Design review of a minibinder against a DUF1488 domain-containing protein

The target was a DUF1488 domain-containing protein from Hyphomicrobiales.

Target sequence: MTLIFPNRSRSYDDTRNAVRFLGYDGILEVRFFIEAAALVQSSSSNISSECLLAFDAARGSILEAAKKAYARGYQSIYMLNARDFR

Starting binder sequence: NSPEDRARRALIRELRPLFREMMELQAGRTDETPGDERGLLRFQIQQLRQAPIGQAARELREKRQRVRAERAQ

Structure prediction before any mutation:
Amino acid sequence: MTLIFPNRSRSYDDTRNAVRFLGYDGILEVRFFIEAAALVQSSSSNISSECLLAFDAARGSILEAAKKAYARGYQSIYMLNARDFR
Amino acid sequence: NSPEDRARRALIRELRPLFREMMELQAGRTDETPGDERGLLRFQIQQLRQAPIGQAARELREKRQRVRAERAQ
């Protein structure tokens, strides 16, 4: 079973203050979030735009962190923070 | 045209409506364009073709459950 990311879609979730993205384990969607605090240091009115830009710039590292979190075992959602990223 | 091949084709037929329903249930939850739904479906079909048949069947049962959970939200 291999977690993959076949597309580049992501979005900002205002409720969780995190960027949402999906991985796929075979035919199963796997939900990931990375907290805004892991992406940006500022608290501005543009936080969603800044987080999406930061996500896109660090996509490779974020996806590797997601793979490591997934390897630890099943969760209904995976929330990544600054420790997972760094 | 083995019984395993027939079973895989049946699983793939069942996947298509589940995939469509999941895409519809997730529509409007993101502000990016997924853009590649046909490519994602083809990829998932290939996963069912490549996996051992017991694994493919278990994954489809799990996907059914996840679609039901998504619908209930």

All structures and binding effects described here were computed, and however plausible, none was measured.

1. The first candidate carried p.Thr30Ser, in a binder loop where threonine had rested against target Ser11. Predicted binding was essentially unchanged, and the starting design was kept. Serine only grazed target Arg10 and Ser11, and binder Leu60 lost contact with target Ile27. The threonine methyl group apparently contributed little.

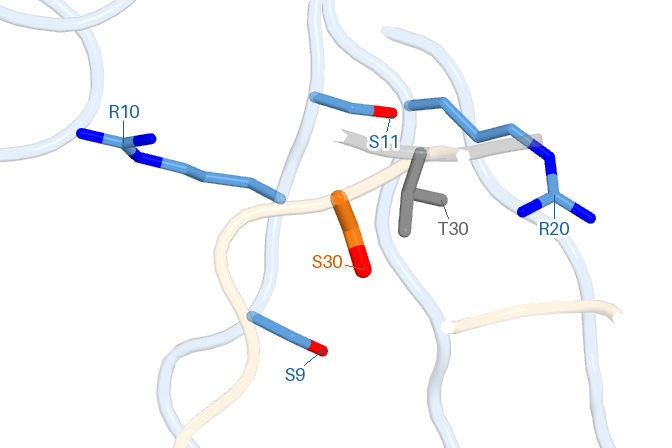
The p.Thr30Ser site, with the old side chain in gray, the new one in orange, and target Ser9, Arg10, Ser11 and Arg20 in blue. Only one of the repeated predictions is pictured each time, with dashes for its possible hydrogen bonds; the text follows the consensus of the predictions, so the two can differ.

2. The mutation p.Thr30Gln replaced the same threonine, beside target Ser11, with a longer polar residue. This candidate was about level with the starting design by the score and was not retained. Glutamine lay just within reach of target Ser9 and Leu22, suggesting that its extra length found no useful partner.

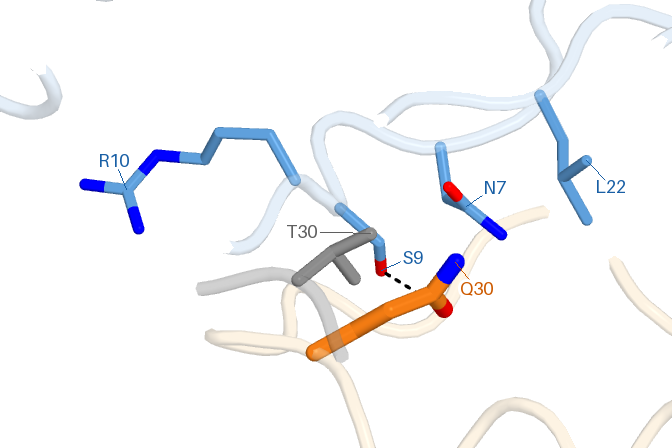
The p.Thr30Gln site with target Asn7, Ser9, Arg10 and Leu22, the old binder overlaid on the new pose.

3. In the binder's third helix, p.Lys63Arg altered a lysine that lay against target Ile27, hydrogen-bonded to its backbone and formed a salt bridge with target Glu29. Predicted affinity decreased. The complex could not be modelled with confidence, so no contacts explained the loss, but conserving the positive charge was evidently not enough.

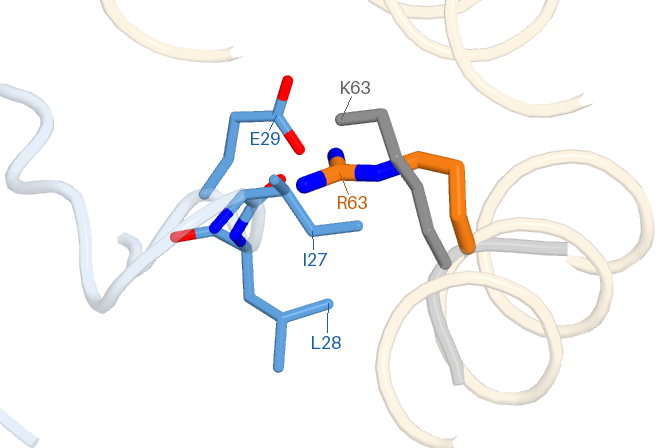
The p.Lys63Arg variant overlaid on the earlier pose, with target Ile27, Leu28 and Glu29.

4. With p.Leu48Phe, an aromatic ring replaced a leucine in the binder's second helix that touched target Ile27. The result was a poorer predicted binder than the starting design. No reliable placement on the target emerged, leaving it only a conjecture that the rigid ring fitted this spot less well than leucine.

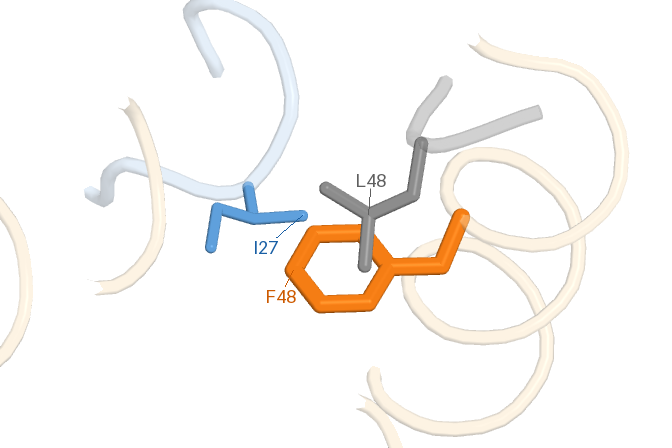
The p.Leu48Phe site with target Ile27.

5. Next came p.Lys63Tyr, at the binder lysine that contacted target Ile27 and paired with target Glu29. Predicted binding was far stronger, and this became the best design so far. Tyrosine gave up the salt bridge and backbone hydrogen bond but lay against both Ile27 and Leu28 of the target. Binder Phe43 added contacts with target Pro6 and Tyr24, and binder Gln44 bonded to the backbone of target Ile27, while binder Leu60 lost touch with that residue. The broad ring probably suited these two nonpolar side chains and may have helped seat the second helix.

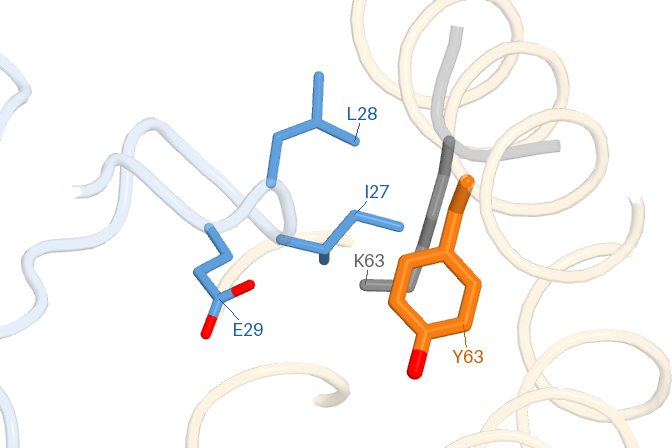
The p.Lys63Tyr site with target Ile27, Leu28 and Glu29.

6. On the binder now carrying Tyr63, p.Phe43Trp enlarged a second-helix ring that nestled against target Ile4, Pro6 and Tyr24. The mutation was predicted to destabilize the complex severely. Its binding geometry remained uncertain, so the cause could not be traced, although the indole may have been too large for that nonpolar patch.

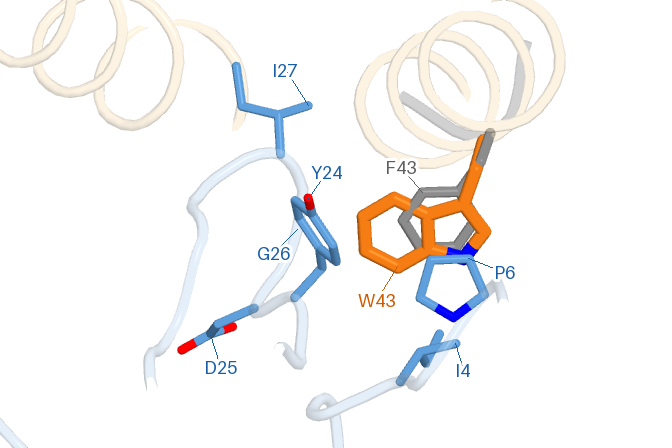
The p.Phe43Trp variant overlaid on the earlier pose, with target Ile4, Pro6 and Tyr24 through Ile27.

7. Also in the second helix, p.Gln47Arg changed a binder glutamine that sat against target Gly26. The candidate was far inferior by the score to the best design so far. Arginine reached target Gly26 and Ile27, but the binder shifted, and its Glu59 lost a hydrogen bond to the target Ile27 backbone. A longer, charged side chain may have been hard to accommodate so close to this target loop.

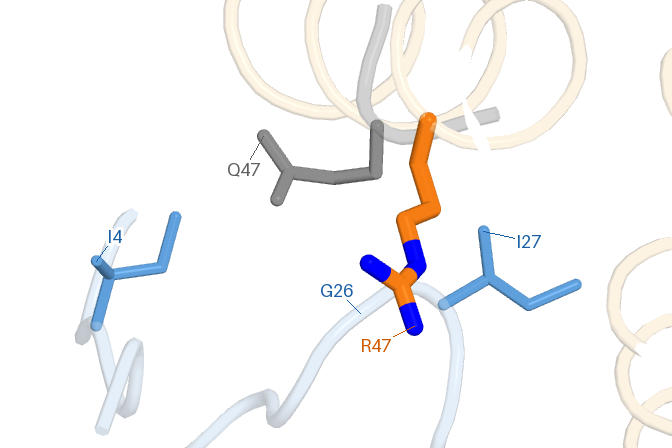
The p.Gln47Arg site with target Ile4, Gly26 and Ile27.

8. The binder loop mutation p.Thr33Arg replaced a threonine that only brushed target Ser9. Predicted binding was weaker, and threonine stayed. Arginine found no consistent partner on the target, so direct contacts did not account for the decline. An effect on the loop's shape was one possibility.

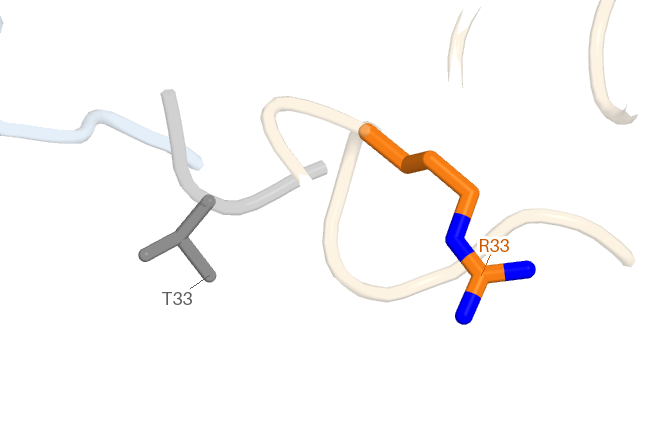
The p.Thr33Arg site, the old binder overlaid on the new pose, with no target residue near enough to draw.

9. In the third helix, p.Glu59Trp replaced a binder glutamate that touched target Ile27 and bonded to its backbone, while lying near the likewise negative target Asp25. Predicted affinity increased, and Trp59 joined Tyr63 in the best design so far. The indole spread across target Gly26, Ile27 and Leu28. Binder Leu15 and Phe19 also came into contact with target Ile27, and binder Leu40 with target Pro6. Wider nonpolar coverage and relief of charge repulsion could both have helped, and this mutation did not separate them.

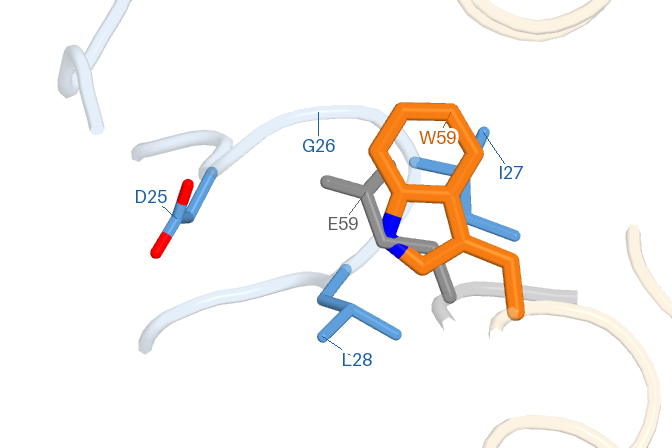
The p.Glu59Trp site with target Asp25, Gly26, Ile27 and Leu28.

10. The mutation p.Gln44Tyr exchanged a second-helix glutamine that touched target Tyr24 and hydrogen-bonded to target Glu29 and the Ile27 backbone. Predicted affinity hardly moved, so glutamine was kept. Tyrosine leaned on target Tyr24 and Ile27 without those bonds. The binder repositioned, bringing its Trp59 against target Asp25 and undoing the contacts its Leu15, Phe19 and Leu40 had just gained. New packing seemed roughly to offset the losses.

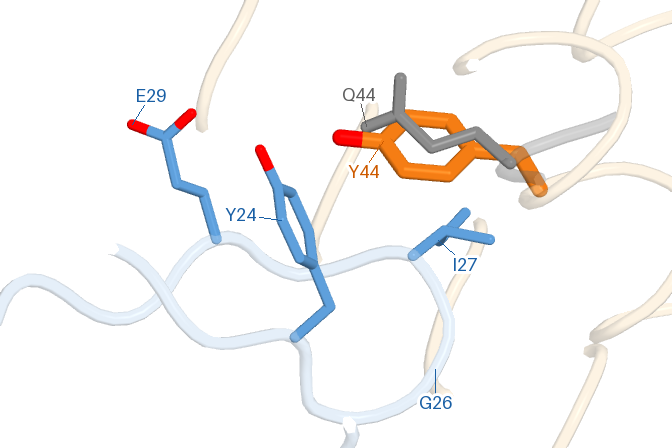
The p.Gln44Tyr site with target Tyr24, Gly26, Ile27 and Glu29.

11. With p.Leu40Thr, a small polar residue replaced a second-helix leucine that contacted target Pro6, Asn7 and Tyr24. The candidate was a comparable predicted binder and was not carried forward. Threonine stayed against target Tyr24 and hydrogen-bonded to target Asn7. Binder Gln26 and Asp31 gained hydrogen bonds, while binder Leu15 and Phe19 parted from target Ile27. Polar contacts may have compensated for the reduced packing.

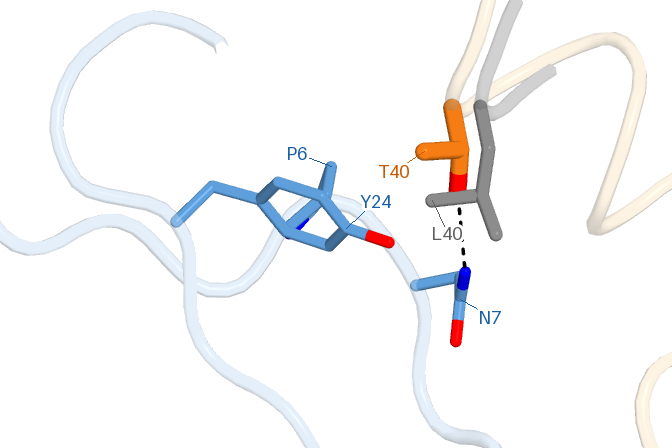
The p.Leu40Thr site with target Pro6, Asn7 and Tyr24.

12. In the binder's first helix, p.Gln26Tyr altered a glutamine in marginal contact with target Arg20, Leu22 and Arg31. This candidate was inferior by the score. Tyrosine met target Glu29 and hydrogen-bonded to it, but binder Leu15 and Phe19 left target Ile27, and binder Gln44 left target Tyr24. The same losses had been tolerated with p.Leu40Thr, so they did not fully explain the result.

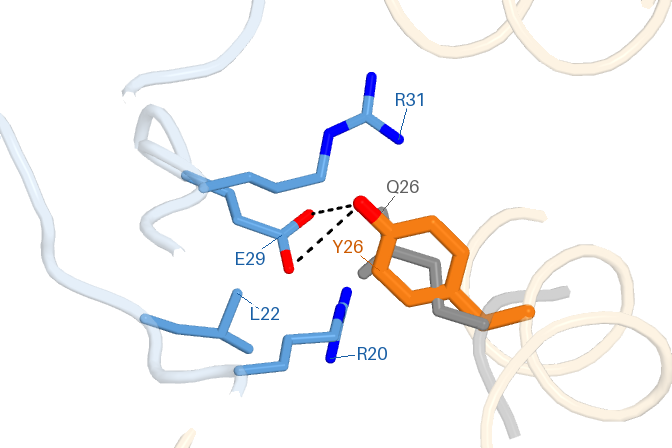
The p.Gln26Tyr site with target Arg20, Leu22, Glu29 and Arg31.

13. The mutation p.Leu40Phe put a ring in place of the binder leucine beside target Pro6, Asn7 and Tyr24. Predicted affinity decreased sharply. Phenylalanine still touched target Pro6 and Tyr24, but binder Phe43 lost its own contact with that proline, and binder Leu15 and Phe19 came away from target Ile27. Since the smaller threonine had been tolerated, crowding next to binder Phe43 was a likely cause.

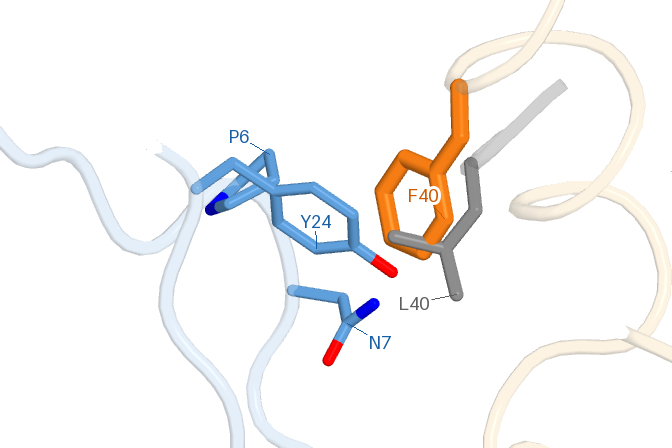
The p.Leu40Phe site with target Pro6, Asn7 and Tyr24.

14. Back in the binder loop, p.Glu32Met replaced a glutamate that had no lasting contact with the target. The mutation was predicted to stabilize the complex, and it entered the best design so far alongside Trp59 and Tyr63. Methionine only skimmed target Asn7 and Ser9, but binder Thr30 and Asp31 both gained hydrogen bonds to that serine. Binder Leu40 lost target Pro6, and binder Gln44 lost target Tyr24 and Glu29. The benefit may have been indirect, with methionine favoring a loop shape that let its neighbors engage.

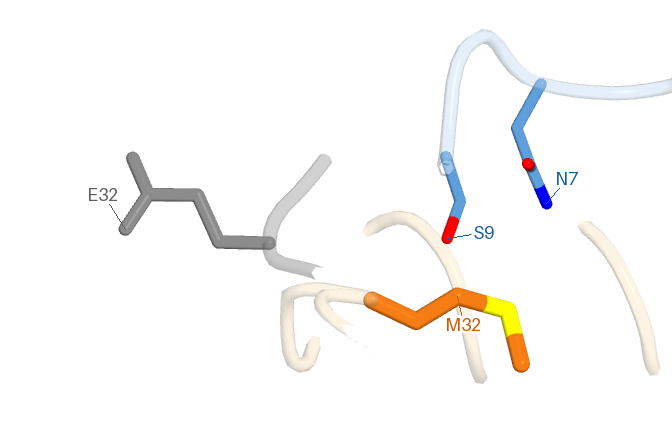
The p.Glu32Met site with target Asn7 and Ser9.

15. With p.Met32Tyr, an aromatic residue took the place of that methionine at the fringe of target Asn7 and Ser9. The candidate was a much poorer predicted binder. Tyrosine made only glancing contact with target Arg20, and the binder moved, its Asp31 and Thr33 bonding to that arginine. Binder Arg29 lost its backbone bond to target Ser11, and binder Leu15 and Phe19 lost target Ile27. The bulky ring probably pushed the loop into a less suitable arrangement.

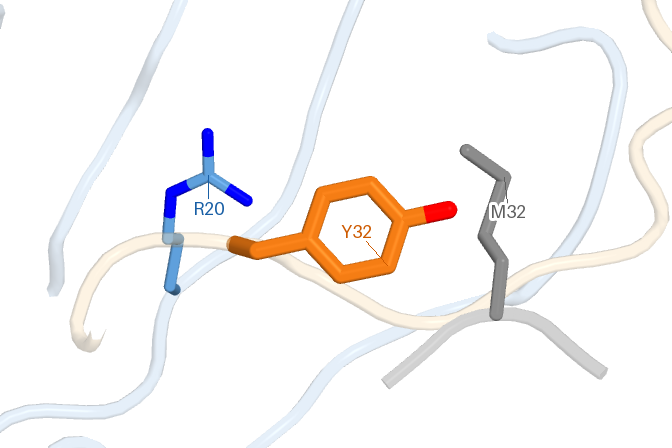
The p.Met32Tyr site with target Arg20, the old binder overlaid on the new pose.

16. The mutation p.Arg29Asp reversed the charge of a binder loop residue that made backbone hydrogen bonds to target Ser11 and Arg20 and lay near the positive target Arg31. Predicted binding stayed about the same, and arginine was retained. Aspartate kept only the bond to target Arg20. Binder Tyr63 regained target Leu28, while binder Leu15 and Phe19 lost target Ile27. Any relief of repulsion was apparently small or cancelled by the lost contacts.

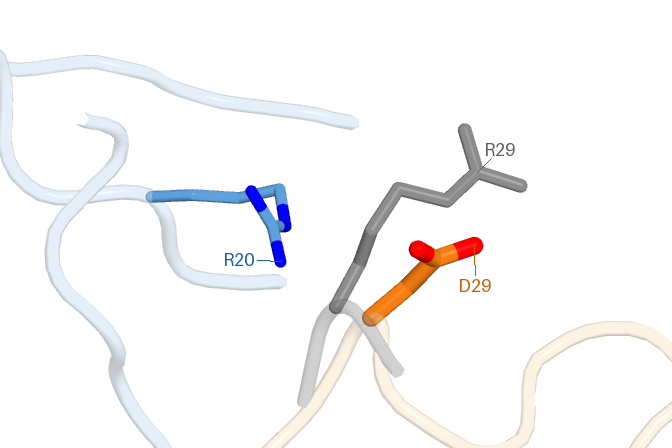
The p.Arg29Asp site with target Arg20.

17. In p.Met32Thr, a short, branched residue replaced the binder methionine that lightly touched target Asn7 and Ser9. Predicted binding was weaker than for the best design so far. Threonine just reached target Ser9. Binder Thr30 and Asp31 lost their earlier hydrogen bonds to that serine, although binder Asp36 and the Asp31 backbone formed new ones. As with tyrosine, the loop contacts rearranged, suggesting that long, flexible methionine suited this position better.

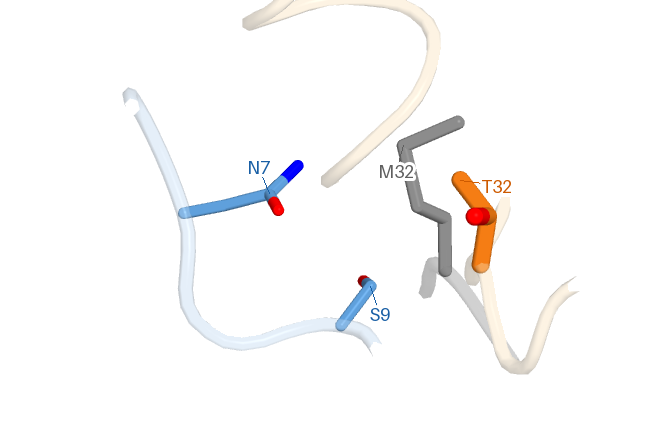
The p.Met32Thr site with target Asn7 and Ser9.

The best design overall was candidate 14, carrying p.Glu32Met + p.Glu59Trp + p.Lys63Tyr. It was a far better predicted binder than the starting design, and its interface was modelled with confidence.

Final binder sequence: NSPEDRARRALIRELRPLFREMMELQAGRTDMTPGDERGLLRFQIQQLRQAPIGQAARWLREYRQRVRAERAQ

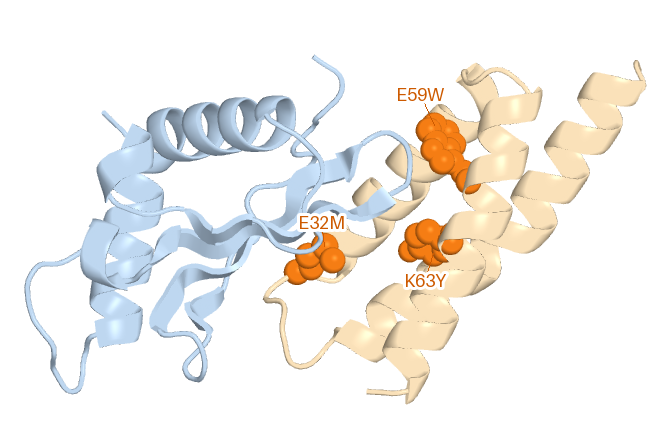
The whole final complex, with the target in pale blue, the binder in pale orange and the side chains that differ from the start as orange spheres.

Above all, the predictions favored nonpolar coverage of target Gly26, Ile27 and Leu28. Aromatic residues at binder positions 59 and 63 outperformed the original charged ones, even at the cost of hydrogen bonds and a salt bridge. Binder Leu15, Phe19, Gln44 and Leu48 completed the enclosure of target Ile27, with neutral Gln47 beside target Gly26. A second patch, target Ile4, Pro6 and Tyr24, favored phenylalanine at binder position 43, supported by leucine or the smaller threonine at position 40.

Around these patches, the favored design was held by polar contacts. Flexible Met32 appeared to help binder Thr30 and Asp31 engage target Ser9, and Asp31 also formed a salt bridge with target Arg10. Binder Gln26 and Arg66 hydrogen-bonded to target Glu29, and binder Glu70 paired with target Arg31, although positions 66 and 70 were never varied. The substitutions tried at binder positions 29, 30 and 44 made little predicted difference.

The predictions disfavored larger, aromatic replacements at binder positions 26, 32, 40, 43 and 48, arginine at 33, 47 and 63, and threonine at 32. Added bulk improved predicted binding only where a ring replaced a charged side chain facing target Ile27 and Leu28.